# Designing a nanobody against a putative integron gene cassette protein

The target, a bacterial putative integron gene cassette protein: MPFAPIDLDAYVELHMQANPDEDPKDLRTRLKEALTARLAGQKCDCGNPIWVVGSASAGHACFTCITLEAAPDDDYEIAGACTDDEL

The starting nanobody, numbered sequentially rather than by an antibody scheme: EVQLVESGGGLVQAGGSLRLSCAASGFTFSNYVMGWYRQAPGKQRVVVASINSDGKTKYSNSVKGRFTISRDNAKNTVYLQMNSLKPEDTAVYYCAKIDSLRGGRPGLYKFYWGQGTQVTVSS

The predicted pose of the binder on its target:
């Protein structure tokens, strides 16, 4: 399975369940910055599109550079960043 | 409970070498992807190198051939050997543990960071 699309605000709620010590306003800001960069065409250093969810935590990078997995398997991506090829 | 402590940073001239260490505790070290990230002044933190439980590695293009990530599971330590250092490598370097919740539910990630160690490369 490729990425599972998720609404940004819904992702913030899920992320805070696993990461209760983080600041949700700061996370939302970082997600919006990463989403804006992705939609503007920013790529990872390796040339792949950035993974918005992971980029909010790890800096702007692709799924594989962050996770060392070849491809997502129901990992979340912000719905606004998903393309039909990624679904 | 999860602790990551970086060491080995410092001032070095261009062309020089440094070896960073990250001592890890509070989790089963051998099961997790570990990484080195860096943040230069006024820039975002970005991945430098990652290593998984099997020892597979991935490097950013800017450090390929110059930096080597390695792990010693017996010592709960991840290393970054940095050779042929350039002034653009100047940054705070952070060790990271990446906890993928994908194998269970939900499919979330949790990132743990050390305090960072400064690397300064003079020209």
């Amino acid at each position: 399975m490729p990425f599972a699309p998720i609404d940004l605000d819904a992702y913030v709620e899920l992320h805070m369940q696993a990461n209760p010590d983080e600041d949700p306003k700061d996370l939302r800001t970082r997600l919006k910055e990463a989403l804006t960069a992705r939609l503007a065409g920013q790529k990872c250093d390796c040339g792949n599109p950035i993974w918005v969810v992971g980029s909010a935590s790890a800096g702007h990078a692709c799924f594989t550079c962050i996770t060392l997995e070849a491809a997502p398997d129901d990992d979340y991506e912000i719905a606004g960043a998903c393309t039909d090829d990624e679904l | 409970e999860v602790q990551l402590v970086e060491s080995g940073g410092g001032l070095v001239q261009a062309g020089g070498s440094l070896r960073l260490s990250c001592a890890a505790s509070g989790f089963t070290f051998s099961n997790y992807v570990m990484g080195w990230y860096r943040q230069a002044p006024g820039k975002q933190r970005v991945v430098v190198a990652s290593i998984n439980s099997d020892g597979k590695t991935k490097y950013s293009n800017s450090v390929k051939g110059r930096f080597t990530i390695s792990r010693d599971n017996a010592k709960n330590t991840v290393y970054l050997q940095m050779n042929s250092l350039k002034p653009e490598d100047t940054a705070v370097y952070y060790c990271a543990k990446i906890d993928s919740l994908r194998g269970g539910r939900p499919g979330l990630y949790k990132f743990y960071w050390g305090q960072g160690t400064q690397v300064t490369v003079s020209s």

The target site combines nonpolar and aromatic residues (Leu14, Trp51, Ala58, Ile66, Leu68, Tyr76) with acidic loop residues (Glu69, Asp73 to Asp75). The nanobody meets it with CDR3, CDR2 and part of its framework. All structures and binding changes here are computed by a model, not measured. Each mutant is built on the incumbent, the best design so far.

1. Binder Pro106, in CDR3, has no steady target contact. Does P106H strengthen, weaken or preserve binding? Preserves it, by this estimate. The histidine rests against target Ala4 and Tyr76 and hydrogen-bonds to the Asp74 backbone, without evident benefit. The starting design stays.

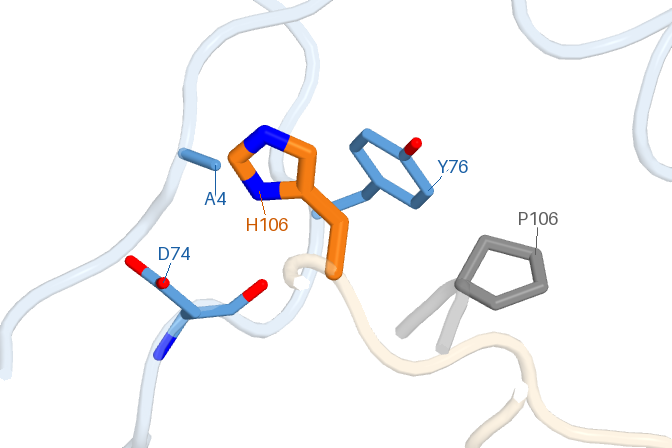
P106H, with the old side chain gray, the new one orange, and target Ala4, Asp74 and Tyr76 blue. Only one of the repeated predictions is pictured each time, with dashes for its possible hydrogen bonds; the text counts only contacts that most of the models share.

2. In CDR3, Gly107 grazes target Tyr76, Tyr109 contacts Trp51, Thr67 and Asp75, and Phe111 lies against Ser57, Ala58 and Ile66. Does P106H/G107S/Y109L/F111W outperform the incumbent? Yes, in the prediction, and all four replacements are kept. His106 meets target Ala4, Asp74 and Tyr76, while Ser107 hydrogen-bonds to Asp74 and Asp75. The Leu109 and Trp111 backbones bond to target Asn19, and Trp111 also bonds to Ser57. These added hydrogen bonds may explain the gain, though no replacement can be credited alone.

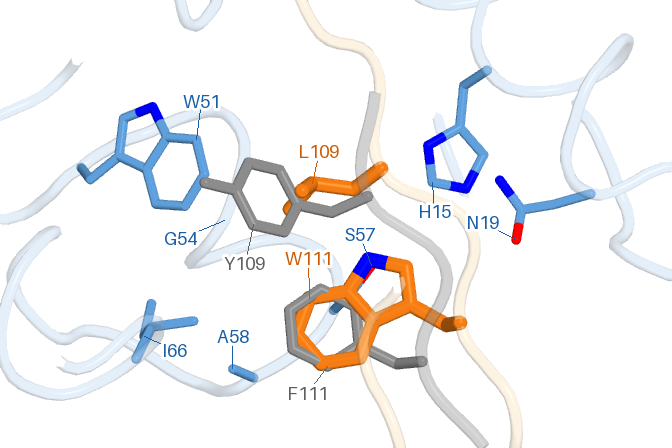
F111W and Y109L near target Asn19, Trp51, Ser57 and Ile66.

3. Binder His106, Leu109 and Trp111 hold those contacts, and Lys110 touches target Ala18 and hydrogen-bonds to its backbone. Does H106I/L109H/K110T/W111Y improve recognition? No, predicted recognition worsens sharply. The model cannot place this mutant reliably, so the cause is unresolved.

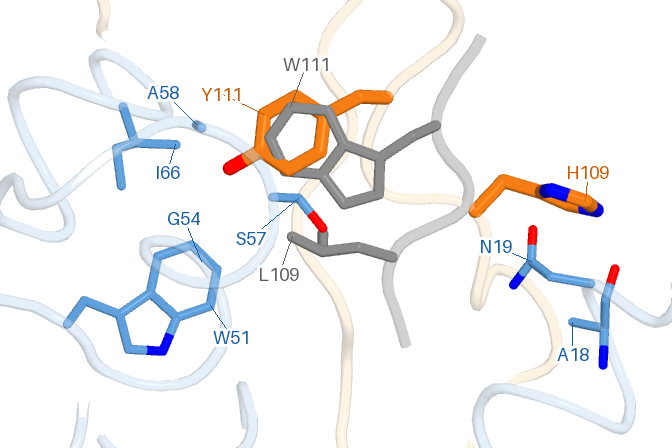
W111Y and L109H with target Asn19, Trp51 and Ser57.

4. Binder Asp99, in CDR3, makes no lasting target contact. Can D99E out-bind the incumbent? Yes, the model says it can, and it is carried forward. The longer glutamate also lacks a steady partner, so the contacts do not explain the gain.

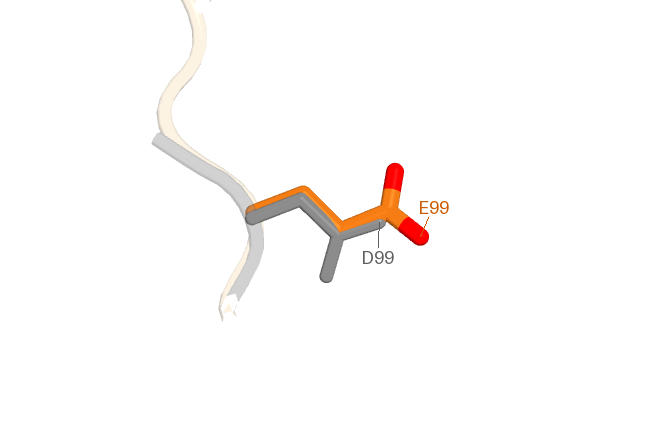
D99E, with no target residue close enough to draw.

5. Val33 in CDR1 brushes target Thr67 and Leu68, while binder Lys110 still bonds to target Ala18. Is it fair to call V33S/K110Q a better binder? No, it is predicted to be far worse. No dependable complex emerges to show which replacement matters.

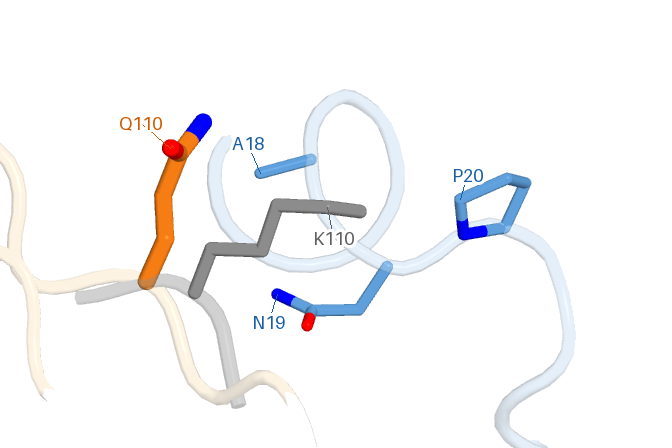
K110Q with target Ala18, Asn19 and Pro20.

6. Lys58 in CDR2 lies against target Cys65 and Leu68. Does K58W strengthen, weaken or preserve binding? Weakens it, by this estimate. Tryptophan touches the same two residues, suggesting that its bulk adds nothing useful over the flexible, charged lysine.

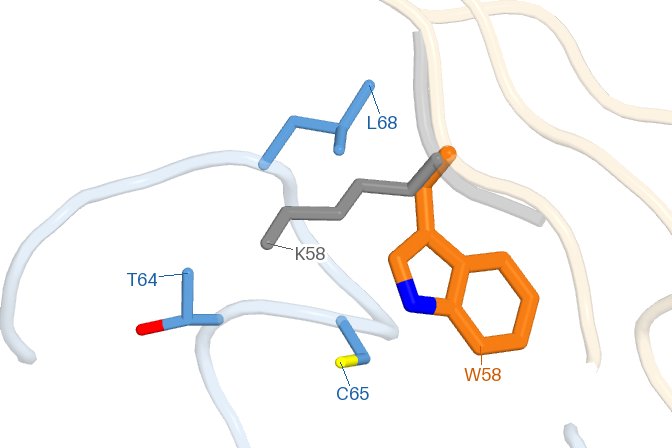
K58W beside target Thr64, Cys65 and Leu68.

7. Binder His106 touches target Ala4 and Tyr76, and Ser107 contacts Asp74 and Asp75. Does H106I/S107R outperform the incumbent? Yes, as modelled, and both are kept. Ile106 nestles against all four of those target residues. Arg107 retains a backbone bond to target Asp74 and adds salt bridges to Glu69 and Asp75. Charge pairing and broader packing plausibly both contribute.

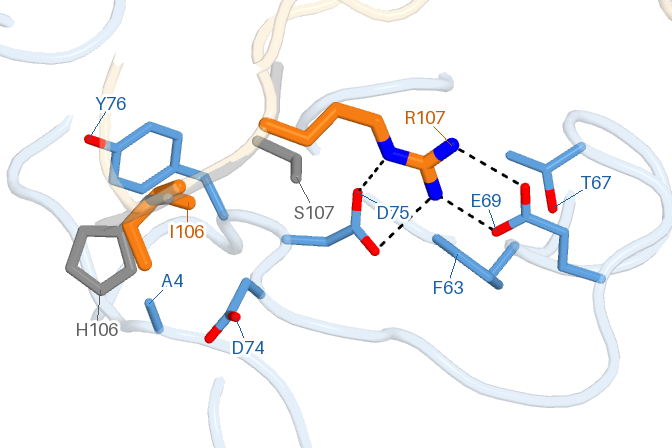
S107R and H106I among target Ala4, Glu69, Asp74, Asp75 and Tyr76.

8. Binder Arg107 holds those salt bridges, and Leu108 sits against target Leu14 and Tyr76. Does R107S/L108I improve recognition? No, computed recognition is much worse. Ser107 offers only a hydrogen bond to target Asp75, while Ile108 keeps leucine's partners. Lost charge pairing is a likely cause, though isoleucine's different branching may also matter.

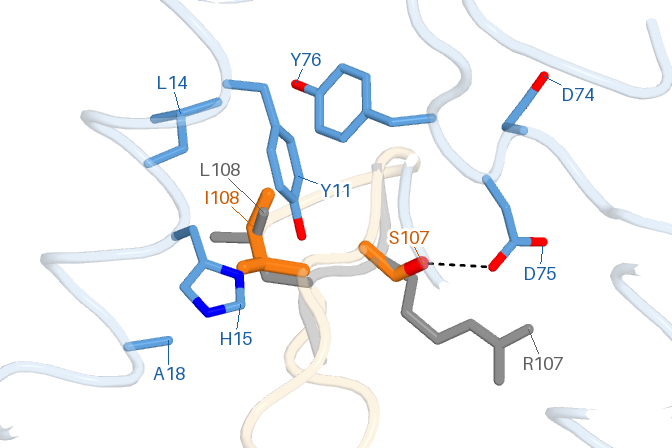
R107S and L108I near target Leu14, Asp75 and Tyr76.

9. Ser50 in CDR2 rests on target Leu68, and binder Lys110 bonds to the target's Ala18 backbone. Can S50G/K110R out-bind the incumbent? Yes, it is predicted to, and it becomes the incumbent. Gly50 only grazes target Leu68, and Arg110 skims Ala18, Asn19 and Pro20. Binder Leu108 now reaches target Ala18, but the contacts give no clear explanation.

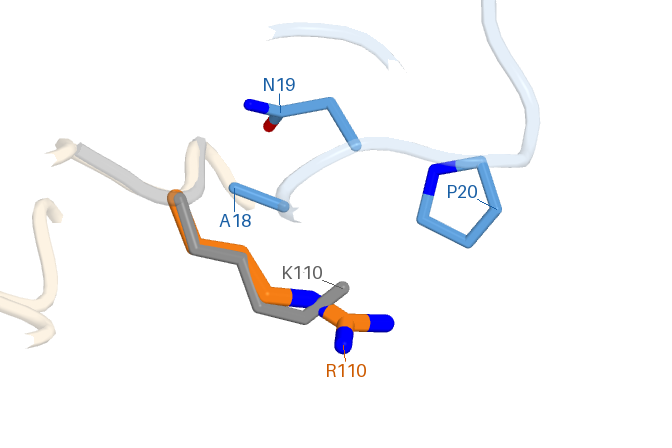
K110R beside target Ala18, Asn19 and Pro20.

10. In CDR3, Leu101 touches target Ala18, Ile106 and Arg107 engage the acidic loop, and Leu109 contacts Asn19 and Trp51. Would you agree that L101N/I106V/R107W/L109F binds better? No, it is expected to bind far worse. Asn101 and Val106 largely disengage, and Trp107 reaches target Asp75 without salt bridges. Phe109 covers more surface but loses the bond to target Asn19. The added aromatic packing apparently cannot repay these losses.

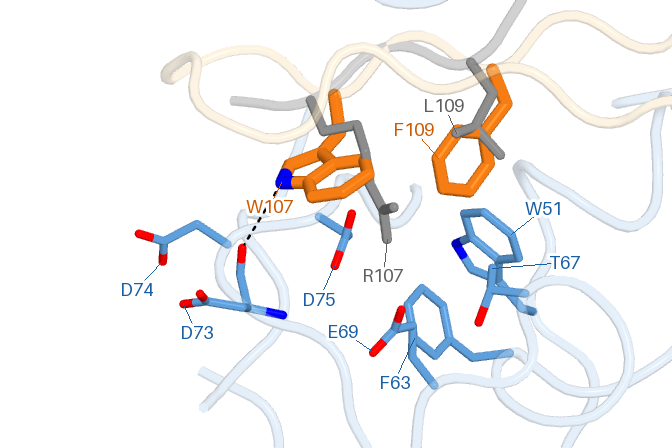
R107W and L109F with target Trp51, Phe63, Thr67 and Asp75.

11. Binder Ile106 contacts target Ala4 and Asp74 to Tyr76, while Trp111 hydrogen-bonds to Asn19 and Ser57. Does I106A/W111F strengthen, weaken or preserve binding? Weakens it greatly, by this estimate. Ala106 gains a backbone bond to target Tyr76 but gives up Ala4 and Asp75. Phe111 preserves tryptophan's packing partners but neither hydrogen bond. Either loss could be responsible.

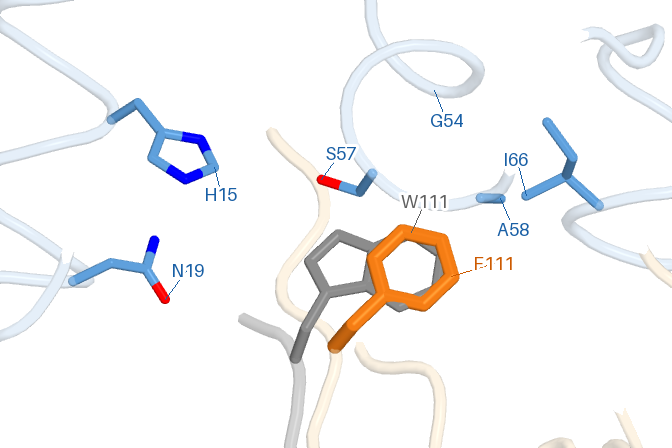
W111F near target Asn19, Ser57, Ala58 and Ile66.

12. Binder Arg107 pairs with target Glu69 and Asp75, and Trp111 bonds to Asn19 and Ser57. Does R107G/W111F outperform the incumbent? No, it underperforms heavily in the prediction. Gly107 scarcely reaches the target, and Phe111 again packs without hydrogen bonds. Phenylalanine has no ring NH to donate, which may compound the loss of arginine's charge.

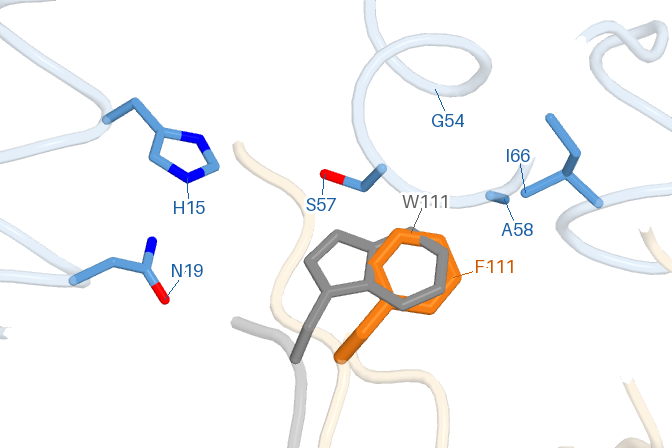
W111F with target His15, Asn19, Ser57 and Ile66.

13. Binder Gly50 grazes target Leu68, Leu108 touches Leu14, Ala18 and Tyr76, and Leu109 and Trp111 both bond to Asn19. Does G50H/L108F/L109W/W111S improve recognition? No, modelled recognition falls steeply. No trustworthy arrangement is found, so crowding from three larger residues and the loss of Trp111's packing remain guesses.

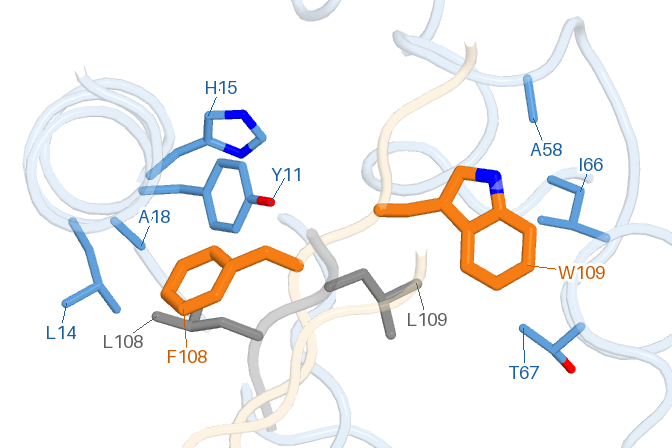
L109W and L108F with target Tyr11, Leu14, Ala18 and Ile66.

14. In CDR3, Ile98 brushes target Ile66, while Leu101, Leu108 and Leu109 together cover target Leu14, Ala18, Trp51 and Tyr76. Can I98E/L101V/L108F/L109M out-bind the incumbent? No, it is predicted to fall far short. Glu98 stays peripheral, Val101 disengages and Phe108 loses target Leu14. Met109 touches target Trp51 and Thr67, but neither it nor Trp111 bonds to Asn19. The leucines' shape may help seat the loop.

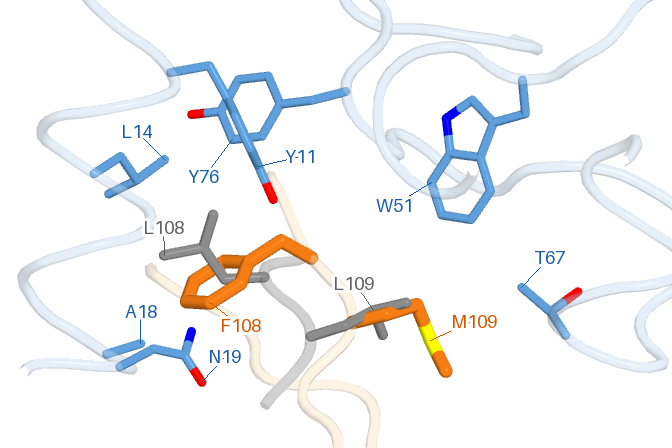
L108F and L109M near target Leu14, Asn19, Trp51 and Tyr76.

15. Binder Arg107 holds the target's acidic loop, Leu108 and Leu109 cover its nonpolar surface, and Arg110 skims Ala18 to Pro20. Is R107F/L108V/L109F/R110Q a better binder? No, it is computed to be much worse. Its placement is uncertain, though removing two positive charges could hurt against this acidic target.

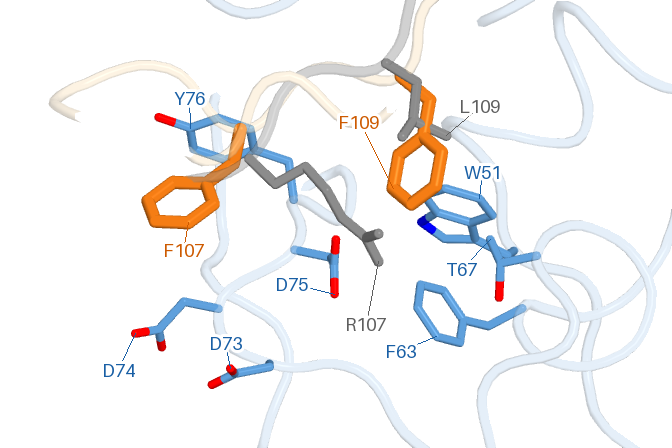
L109F and R107F with target Trp51, Phe63, Asp74 and Asp75.

16. Binder Arg110 makes only glancing contact, whereas Trp111 lies against target Ser57, Ala58 and Ile66. Does R110N/W111Y strengthen, weaken or preserve binding? Weakens it severely, by this estimate. With no reliable complex to inspect, the two effects cannot be separated.

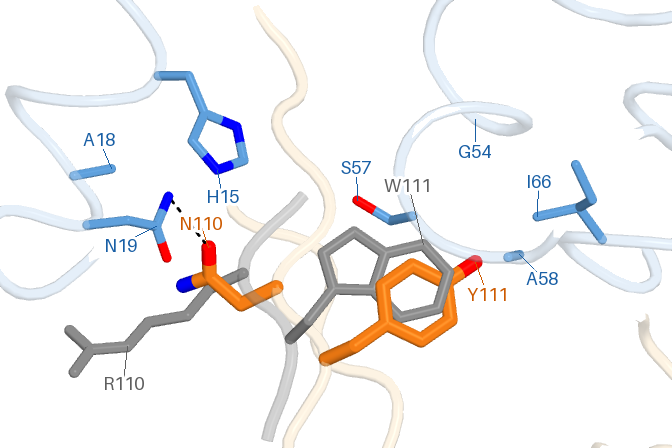
W111Y and R110N with target Ala18, Asn19, Ser57 and Ile66.

17. Gly50 and Lys56 in CDR2 brush target Leu68. In CDR3, Arg105 grazes target Asp74, and Trp111 bonds to Asn19 and Ser57. Does G50Y/K56D/R105E/W111L outperform the incumbent? No, it is predicted to trail far behind. Tyr50 bonds to the target's Ile66 backbone, neither new acid finds a steady partner, and Leu111 keeps only target Ala58. The nanobody shifts and sheds framework contacts, perhaps because bulk is added at 50 and removed at 111.

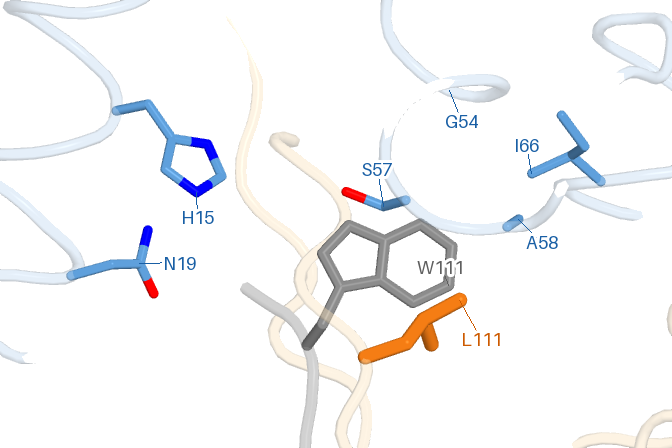
W111L near target Asn19, Ser57, Ala58 and Ile66.

18. Binder Gly50 sits lightly by target Leu68, and Trp111 covers Ser57, Ala58 and Ile66. Does G50V/W111S improve recognition? No, predicted recognition is far poorer. The model settles on no convincing complex. Serine is probably too small to stand in for tryptophan, though valine may share the blame.

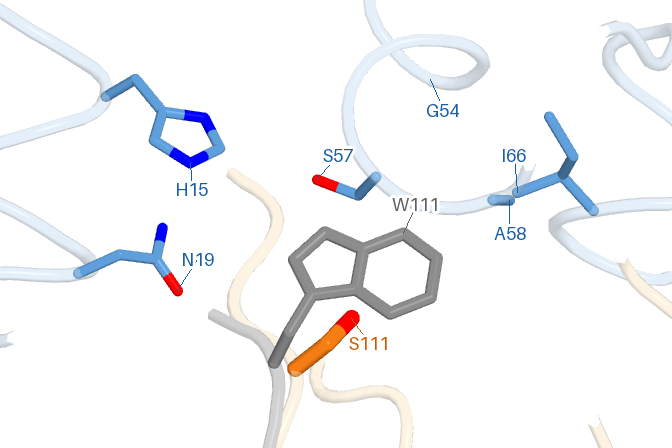
W111S, laid onto the incumbent's pose, with target Asn19, Ser57, Ala58 and Ile66.

The best design overall is mutant 9, which carries S50G, D99E, P106I, G107R, Y109L, K110R and F111W. It has a confidently modelled interface and is predicted to bind far better than the start.

Its sequence: EVQLVESGGGLVQAGGSLRLSCAASGFTFSNYVMGWYRQAPGKQRVVVAGINSDGKTKYSNSVKGRFTISRDNAKNTVYLQMNSLKPEDTAVYYCAKIESLRGGRIRLLRWYWGQGTQVTVSS

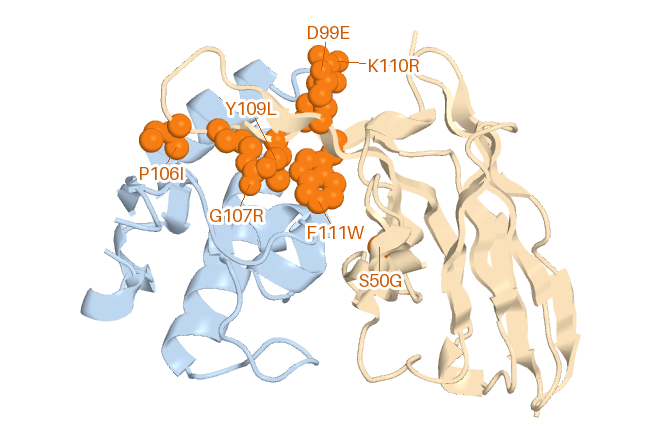
The final complex, with the target pale blue, the binder pale orange and side chains that differ from the start as orange spheres.

What does this target want from a binder? The predictions favor an interface carried by CDR3, with Ile106 against target Ala4 and Tyr76, and a positive Arg107 pairing with Glu69 and Asp75. They favor leucines at binder positions 101, 108 and 109 for the nonpolar surface, and Trp111 to combine aromatic packing with a hydrogen bond to target Ser57. Backbone bonds from 109 and 111 to target Asn19, and framework contacts with target Asp45, Ala58 and Gly59, complete the fit.

The model also prefers binder Glu99, and Gly50 together with Arg110, for unclear reasons. It disfavors tryptophan at binder position 58 and combinations that remove Arg107's charge, replace Trp111, reshape the leucines or put a bulky residue at 50. Most replacements are tested in groups, so preferences at single positions are largely inferences.